# Designing a minibinder for Chymotrypsin-1-like

The target is Chymotrypsin-1-like from Temnothorax.

Target sequence: MRALACLVFIALAHAIRGNPDLYKGPLGSRDAPIGKFPYQVILRYEDISGPGVDKCGGSILNNRNILTSAYCINLDELDKLKAHVGTNFFTVPGDIYDVADVTIHEKYNETTEDYDIALIHLKTPIEYNKLVQPINLMTTDKDLFGNPCTLTGWGSRGAFNGVVIDSLQEVELIVWDNQEDLATTQFCALTGEKELALQYLFGSPLVANGNQIGILSSNGDPDELSAPTYESRLKIFTRVSDLKWISTNLKN

Starting binder sequence: LPALNNDEYDDLIDLMRRFKQHGLDLNEILADPDFRDERGHFSPEEIARFQELGARPDSQIRARRQ

Structure prediction before any mutation:
């Protein structure tokens, strides 16, 4: 009994120490367990020839509709856009779905980044499984200020070298919903990461209490000469609860 | 508005978590310059510190996707 109980405590202690975020709480980006975020999508443009993003995050709303950022949509290259689901690794394609059409919010403003939201409509329905599931949307933001929330996505550490992390990442953020500081469609959240904060793909979902509350619109600018580290701790999101637009524009 | 440095962000995040853990309403604290924690878990200095840091929200003049 003593030797077995000792071995169990040693193993548990090593598991805890091997992941320091468990001792401090969920402050920094970490590898997501396989299947923990089955609504996660990666959007990829194959063989993109022009300027613009070639990859984004997104979320499954139902078997035909993906939610993402309007910034991620290149109307001239939609035939190259694919939705990848059911994978925790950037280098493993998972299940691939073709895009039939997209709907960009008609008030989307590239300069102010207001209404940074789009829907991707798939040619064929997503087949759900343990690794592929939809996410519900938050219908109200009441009392979310100061609450923990989870951002998931792929990305890189620091803007300087842009090293892409193959594993799907998760980070706990704290909602900072001061409407006086941002456009009415936006809110921000603060990261506990102190150094080389992870840069998540635009369109990545922010979730609180099992419901999506936001769409990543900006990571901040960690490379600004005057104060590079402070902006990397703030991320900007398009709120989803204030936009009846989503339910109106879903397609079957 | 001037950006928060890393130490100021650390203070802000720590205060937000501790306030939330004790059931304080962050909007109420920011809206009332005379706010006091009636249960006595937080000093007036801690409340004032949060109000000071919270009044310096980052501007989005550089929220760019480059």
């Amino acid at each position: 009994m003593r030797a077995l109980a000792c071995l169990v405590f040693i193993a548990l202690a090593h598991a805890i120490r091997g992941n320091p975020d468990l001792y401090k709480g969920p402050l920094g980006s970490r590898d997501a367990p396989i299947g923990k975020f089955p609504y996660q999508v990666i959007l990829r443009y194959e063989d993109i020839s022009g300027p613009g993003v070639d990859k984004c995050g997104g979320s499954i709303l139902n078997n035909r509709n993906i939610l993402t950022s309007a910034y991620c949509i290149n109307l001239d290259e939609l035939d190259k856009l694919k939705a990848h689901v059911g994978t925790n690794f950037f280098t493993v394609p998972g299940d691939i779905y073709d895009v039939a059409d997209v709907t960009i919010h008609e008030k989307y403003n590239e300069t102010t980044e207001d209404y940074d939201i789009a829907l991707i409509h798939l040619k064929t329905p997503i087949e759900y499984n343990k690794l592929v599931q939809p996410i519900n949307l938050m219908t109200t933001d009441k009392d979310l200020f100061g609450n923990p929330c989870t951002l998931t996505g792929w990305g890189s550490r620091g803007a300087f070298n842009g090293v892409v992390i193959d594993s799907l990442q998760e980070v706990e953020l704290i909602v900072w919903d001061n409407q006086e500081d941002l456009a009415t469609t936006q809110f921000c959240a603060l990261t506990g990461e102190k150094e080389l904060a992870l840069q998540y793909l635009f369109g990545s979902p922010l979730v609180a209490n099992g419901n999506q509350i936001g769409i990543l619109s900006s990571n901040g600018d960690p490379d600004e000469l005057s104060a590079p580290t402070y902006e990397s701790r703030l991320k900007i999101f398009t709120r989803v609860s204030d936009l009846k637009w989503i339910s109106t524009n879903l397609k079957n | 508005l001037p950006a928060l440095n890393n130490d100021e962000y650390d203070d802000l995040i720590d205060l937000m978590r501790r306030f939330k853990q004790h059931g304080l309403d962050l909007n109420e604290i920011l809206a009332d310059p005379d706010f006091r924690d009636e249960r006595g878990h937080f000093s007036p200095e801690e409340i004032a510190r949060f109000q000071e840091l919270g009044a310096r929200p980052d501007s989005q003049i550089r929220a760019r996707r480059q």

All structures and binding effects described here are computed predictions, not laboratory measurements.

## Around the target's F145, W176 and Y230

Q: What happens when the binder changes from M to H at position 16, in helix 1?

A: Predicted affinity falls sharply. M16 lies against target F145, I174 and W176, whereas the candidate has no reliable placement. Histidine is probably too polar and rigid for this hydrophobic patch. The starting design remains the running best.

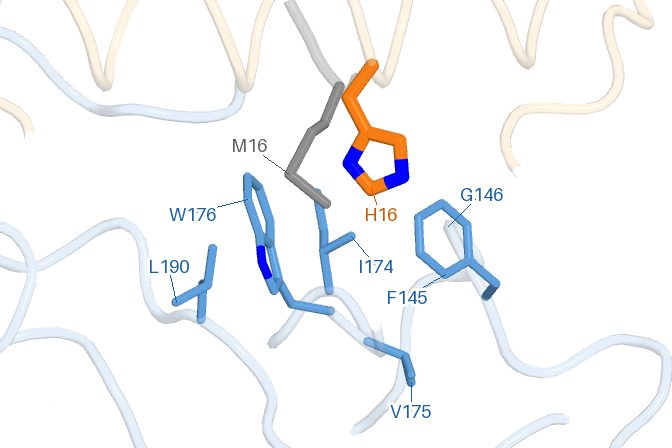
M (gray) to H (orange) at position 16, with target residues including F145, I174 and W176 in blue. In every panel, a dashed line is a polar contact in that particular model; the description keeps to bonds found in a majority of the models.

Q: How does the binder fare with A to Y at position 3, in a loop, and F to E at position 50, in helix 3?

A: There is a large fall in predicted affinity. A3 originally touches target Y230 and F50 touches target W176; the new contacts are uncertain. A charge beside tryptophan's nonpolar rings may be costly, though either change could contribute.

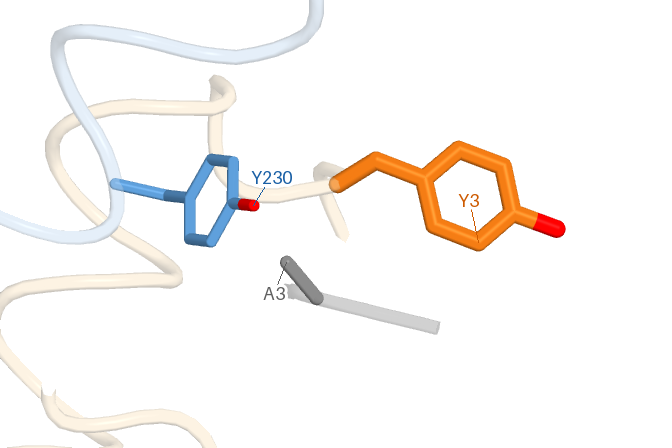
A to Y at position 3, overlaid on the earlier pose beside target Y230.

Q: What follows from L to N at position 26, in helix 2?

A: Predicted affinity falls. L26 rests on target F145, and the candidate cannot be positioned with confidence. Asparagine is similar in size but polar, suggesting that this ring prefers a hydrophobic partner.

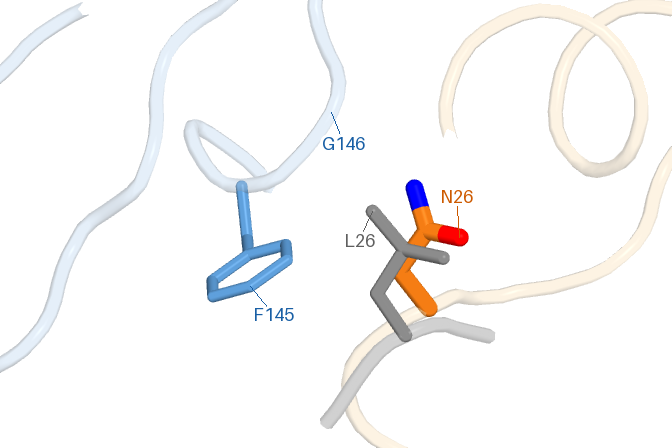
L to N at position 26, with target F145 and G146.

Q: What about two helix 1 changes, N to Y at position 6 and L to F at position 12?

A: Together they lower predicted affinity. N6 makes a backbone hydrogen bond to target R233, and L12 meets target W176. The larger rings might crowd the interface, but no dependable pose is available to show this.

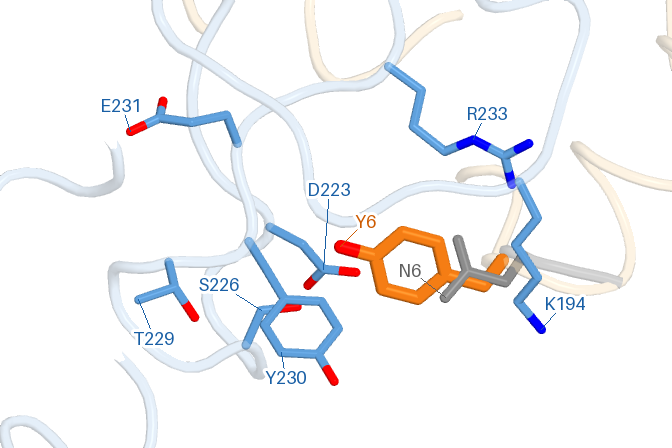
N to Y at position 6, with target K194, Y230 and R233.

Q: What does K to L at position 20, in helix 1, do?

A: It brings predicted affinity down. K20 touches target G146 and hydrogen-bonds to target N147 and the backbone of target F145. Leucine's placement is unresolved, but its side chain cannot donate those bonds, a likely reason for the loss.

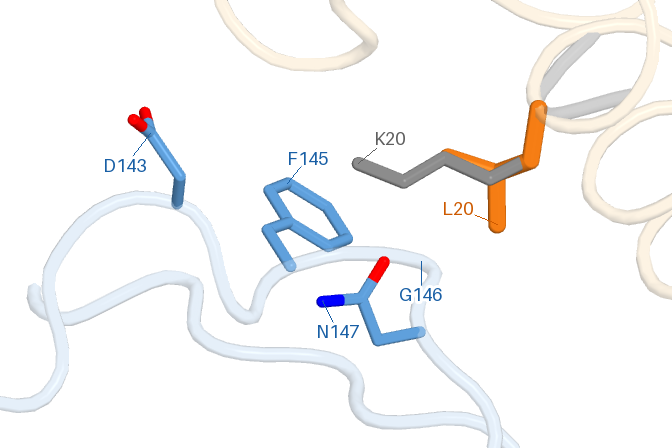
K to L at position 20, overlaid on the earlier pose near target F145, G146 and N147.

Q: How does N to V at position 27, in helix 2, compare with the running best?

A: Predicted affinity falls. N27 sits against target F145, and valine's contacts are unknown. Although valine seems suited to an aromatic neighbor, its branched shape may fit poorly here.

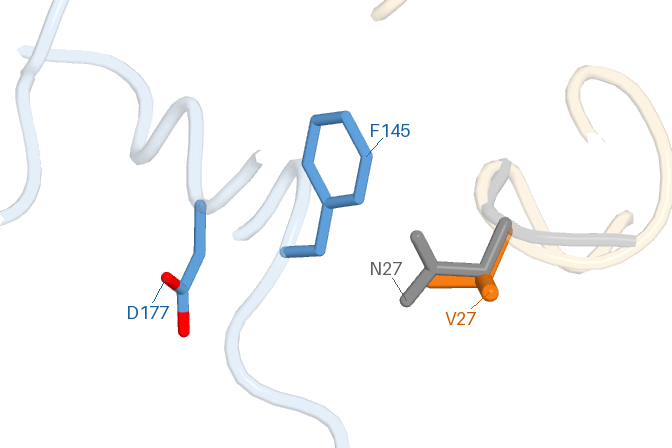
N to V at position 27, overlaid on the earlier pose near target F145 and D177.

## The target-facing sides of the helices

Q: A candidate combines N to M at position 6 with G to F at position 54, in helix 3. What results?

A: Predicted affinity drops. N6 has its backbone bond to target R233, while G54 only grazes target W176 and N178. The candidate finds no clear pose. Phenylalanine may need more room than glycine leaves, but its effect is not isolated.

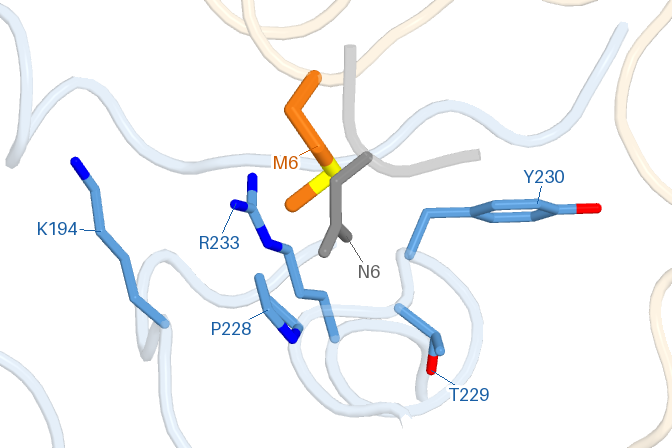
N to M at position 6, with target K194, Y230 and R233.

Q: What comes of A to I at position 63 and R to V at position 64, near the end of helix 3?

A: The pair lowers predicted affinity. Both original residues merely brush target E113 and S218, and the new arrangement is uncertain. These contacts do not explain the loss.

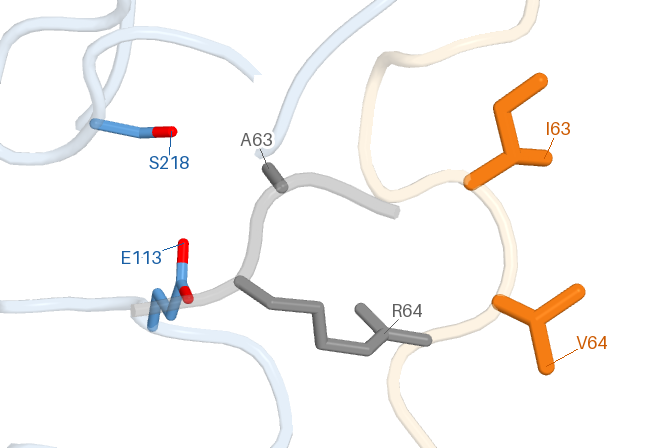
A to I at position 63 and R to V at position 64, overlaid on the earlier pose near target E113 and S218.

Q: What if helix 1 takes N to A at position 6 and M to W at position 16?

A: Predicted affinity falls. With no trustworthy pose, the fate of N6's bond to target R233 and of M16's hydrophobic contacts is unclear. The histidine and tryptophan results both fit a preference for flexible methionine, although position 6 may also matter.

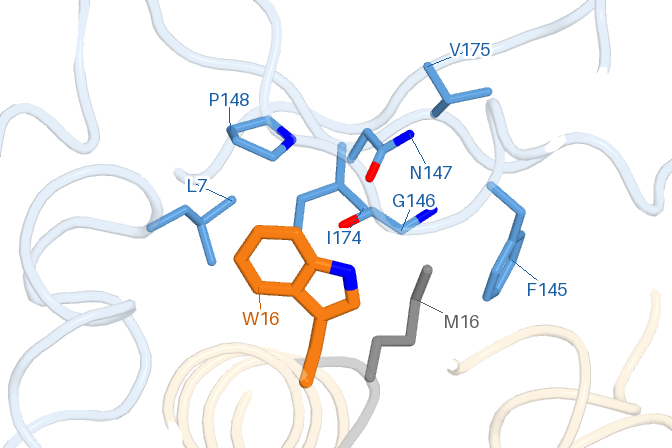
M to W at position 16, with target F145, N147 and I174.

Q: What is the effect of I to E at position 13, in helix 1?

A: Predicted affinity declines. I13 makes only light contact with a region that includes target I174, L190 and R233. Glutamate cannot be placed reliably; burying its charge near the hydrophobic residues may outweigh any attraction to the arginine.

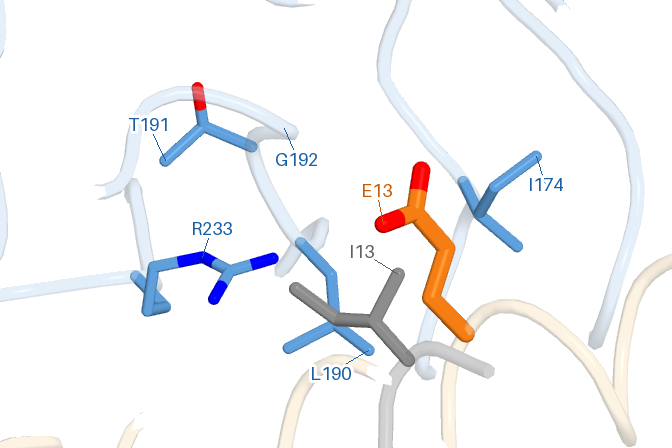
I to E at position 13, with target I174, L190 and R233.

Q: How do L to K at position 26, in helix 2, and R to Y at position 62, in helix 3, fare together?

A: Predicted affinity falls steeply. L26 contacts target F145, R62 has no consistent partner, and the candidate's pose is unresolved. Lysine, like asparagine earlier, may deprive the ring of a nonpolar neighbor, but the tyrosine could share responsibility.

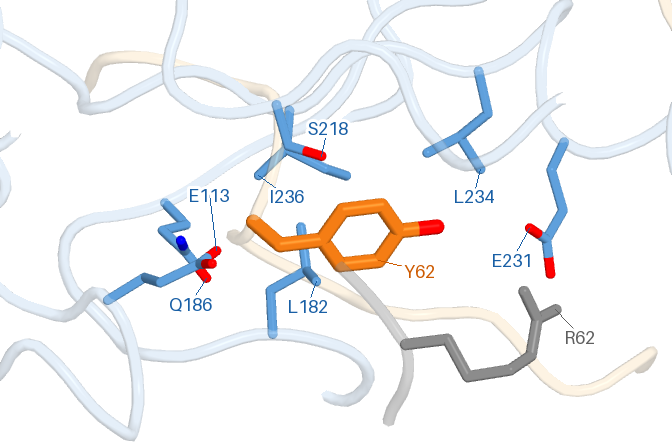
R to Y at position 62, overlaid on the earlier pose near target L182, E231 and L234.

Q: What happens with N to D at position 6 and G to A at position 54?

A: Predicted affinity stays about level. D6 forms a salt bridge with target R233 in place of the backbone bond, and A54's methyl group meets target W176, which glycine only skimmed. The binder shifts: Y9 hydrogen-bonds to the backbone of target T191 and I13 settles against target I174, but D10 loses its salt bridge to target R233. Gains and losses may cancel, and the starting design remains the running best.

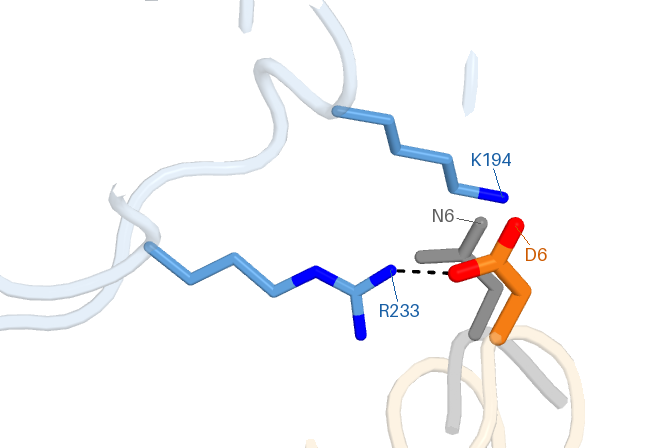
N to D at position 6, with the old binder overlaid on the new pose near target K194 and R233.

## Around the target's W176, D181 and L190

Q: What does F to D at position 50, in helix 3, do by itself?

A: Predicted affinity falls. F50 leans on target W176, while the aspartate candidate lacks a credible pose. Along with the earlier glutamate result, this suggests that an acid is a poor substitute for the aromatic contact.

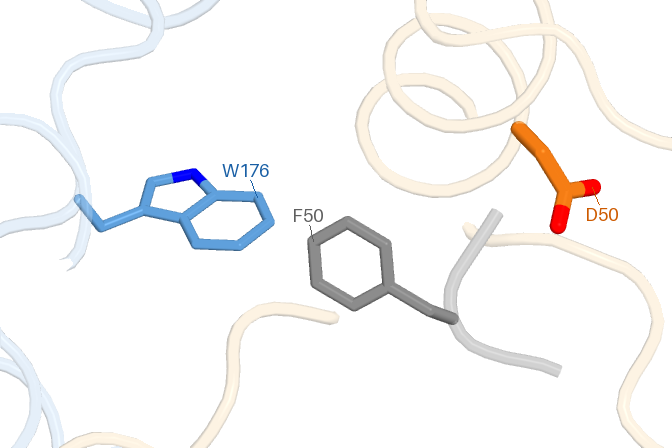
F to D at position 50, overlaid on the earlier pose beside target W176.

Q: What follows from D to S at position 58, also in helix 3?

A: Predicted affinity rises sharply. D58 has no stable contact, whereas S58 hydrogen-bonds to target D181. A neutral hydroxyl plausibly relieves repulsion between two acids while supplying a donor. The pose shifts, bringing Y9 against target T191 and G192 and I13 against target I174. Y9 leaves target Y230, and D10 loses its salt bridges to target K194 and R233. This candidate becomes the running best.

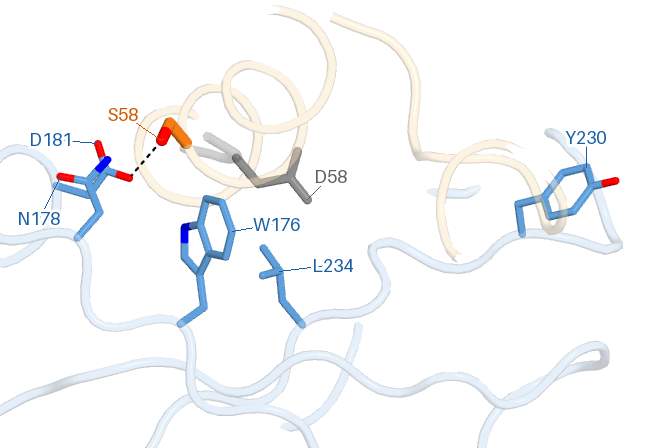
D to S at position 58, with target W176, N178 and D181.

Q: With S58 in place, what do Y to W at position 9 and L to V at position 12, both in helix 1, produce?

A: The result is a large fall in predicted affinity. Y9 lies against target L190, T191, G192 and R233 and hydrogen-bonds to that glycine's backbone; L12 touches target W176. The new contacts are uncertain. Tryptophan lacks tyrosine's hydroxyl and valine has less reach than leucine, so either could be responsible.

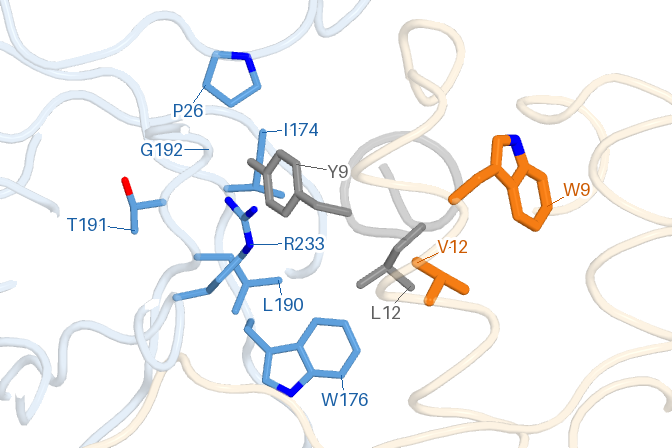
Y to W at position 9 and L to V at position 12, overlaid on the earlier pose near target W176, L190 and R233.

Q: What about R to V at position 17, in helix 1, with P to L at position 57, in helix 3?

A: Predicted affinity rises greatly. R17's hydrogen bond to the backbone of target Y23 gives way to V17's nonpolar contact with target Y23 and I174. L57 touches target W176 and L190, as proline does, but may fill the space better or steady the helix. Neither change can be credited alone.

Elsewhere, N6 gains backbone-mediated hydrogen bonds with target K194 and R233, and D10 meets target K194. Y9 loses its packing against target T191 and G192, as does I13 against target I174. Both changes join S58 in the running best.

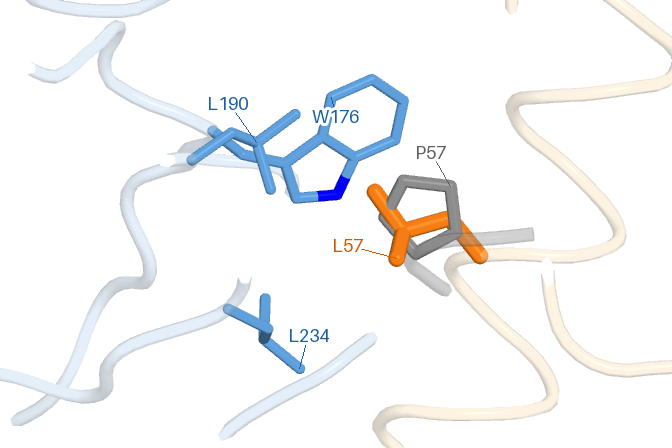
P to L at position 57, with target W176, L190 and L234.

Q: How does this design respond to Y to E at position 9 and R to E at position 62?

A: Its predicted affinity falls sharply. In the running best, Y9 rests against target R233, and R62 now forms salt bridges with target E180 and D181. The candidate has no convincing pose. E62 would probably repel those acids, and losing the tyrosine ring may add to the cost. Neither change is kept.

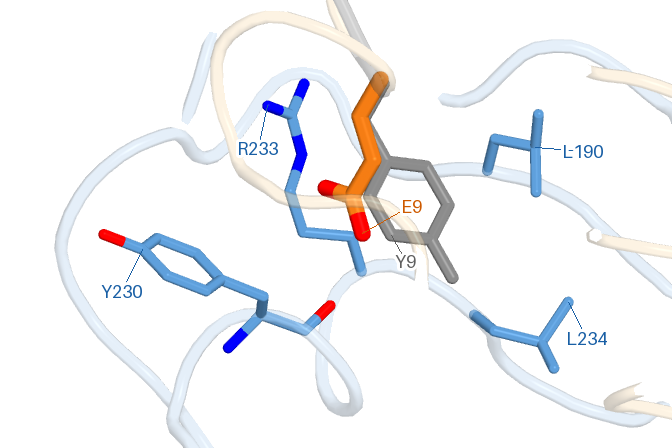
Y to E at position 9, overlaid on the earlier pose near target L190, Y230 and R233.

## The whole interface

The best design overall carries R to V at position 17, P to L at position 57 and D to S at position 58. Its predicted affinity is far above the starting design's, and its interface is modelled with confidence.

Final binder sequence: LPALNNDEYDDLIDLMVRFKQHGLDLNEILADPDFRDERGHFSPEEIARFQELGARLSSQIRARRQ

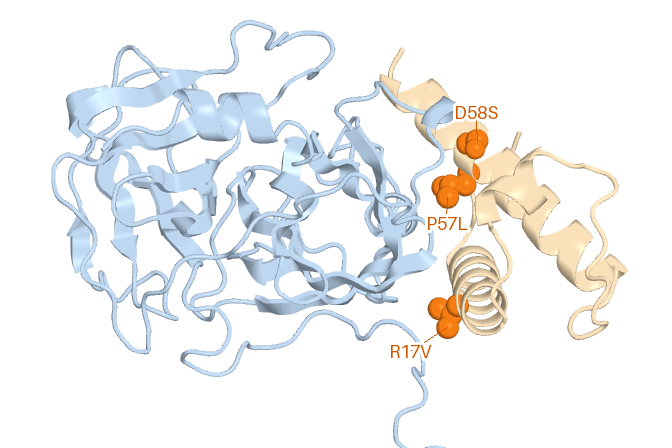
The final complex, with the target pale blue, the binder pale orange and the changed side chains as orange spheres.

The predictions favor hydrophobic cover over the target's F145, I174, W176 and L190, supplied by binder L12, I13, M16, V17, L26, L30, F50 and L57. Around this core, they favor matched polar partners: a donor such as K20 for target N147 and the nearby backbone, a small neutral hydroxyl at position 58 for target D181, and a positive charge at position 62 for target E180 and D181. Binder N6 and D10 engage target K194 and R233, with Y9's ring against the arginine.

The predictions disfavor acids at binder positions 13, 50 and 58, polar replacements at 16 and 26, leucine at 20 and valine at 27. Larger aromatic side chains at 6, 9, 12, 16 and 54 also accompany lower predicted affinity, though that evidence comes only from paired changes.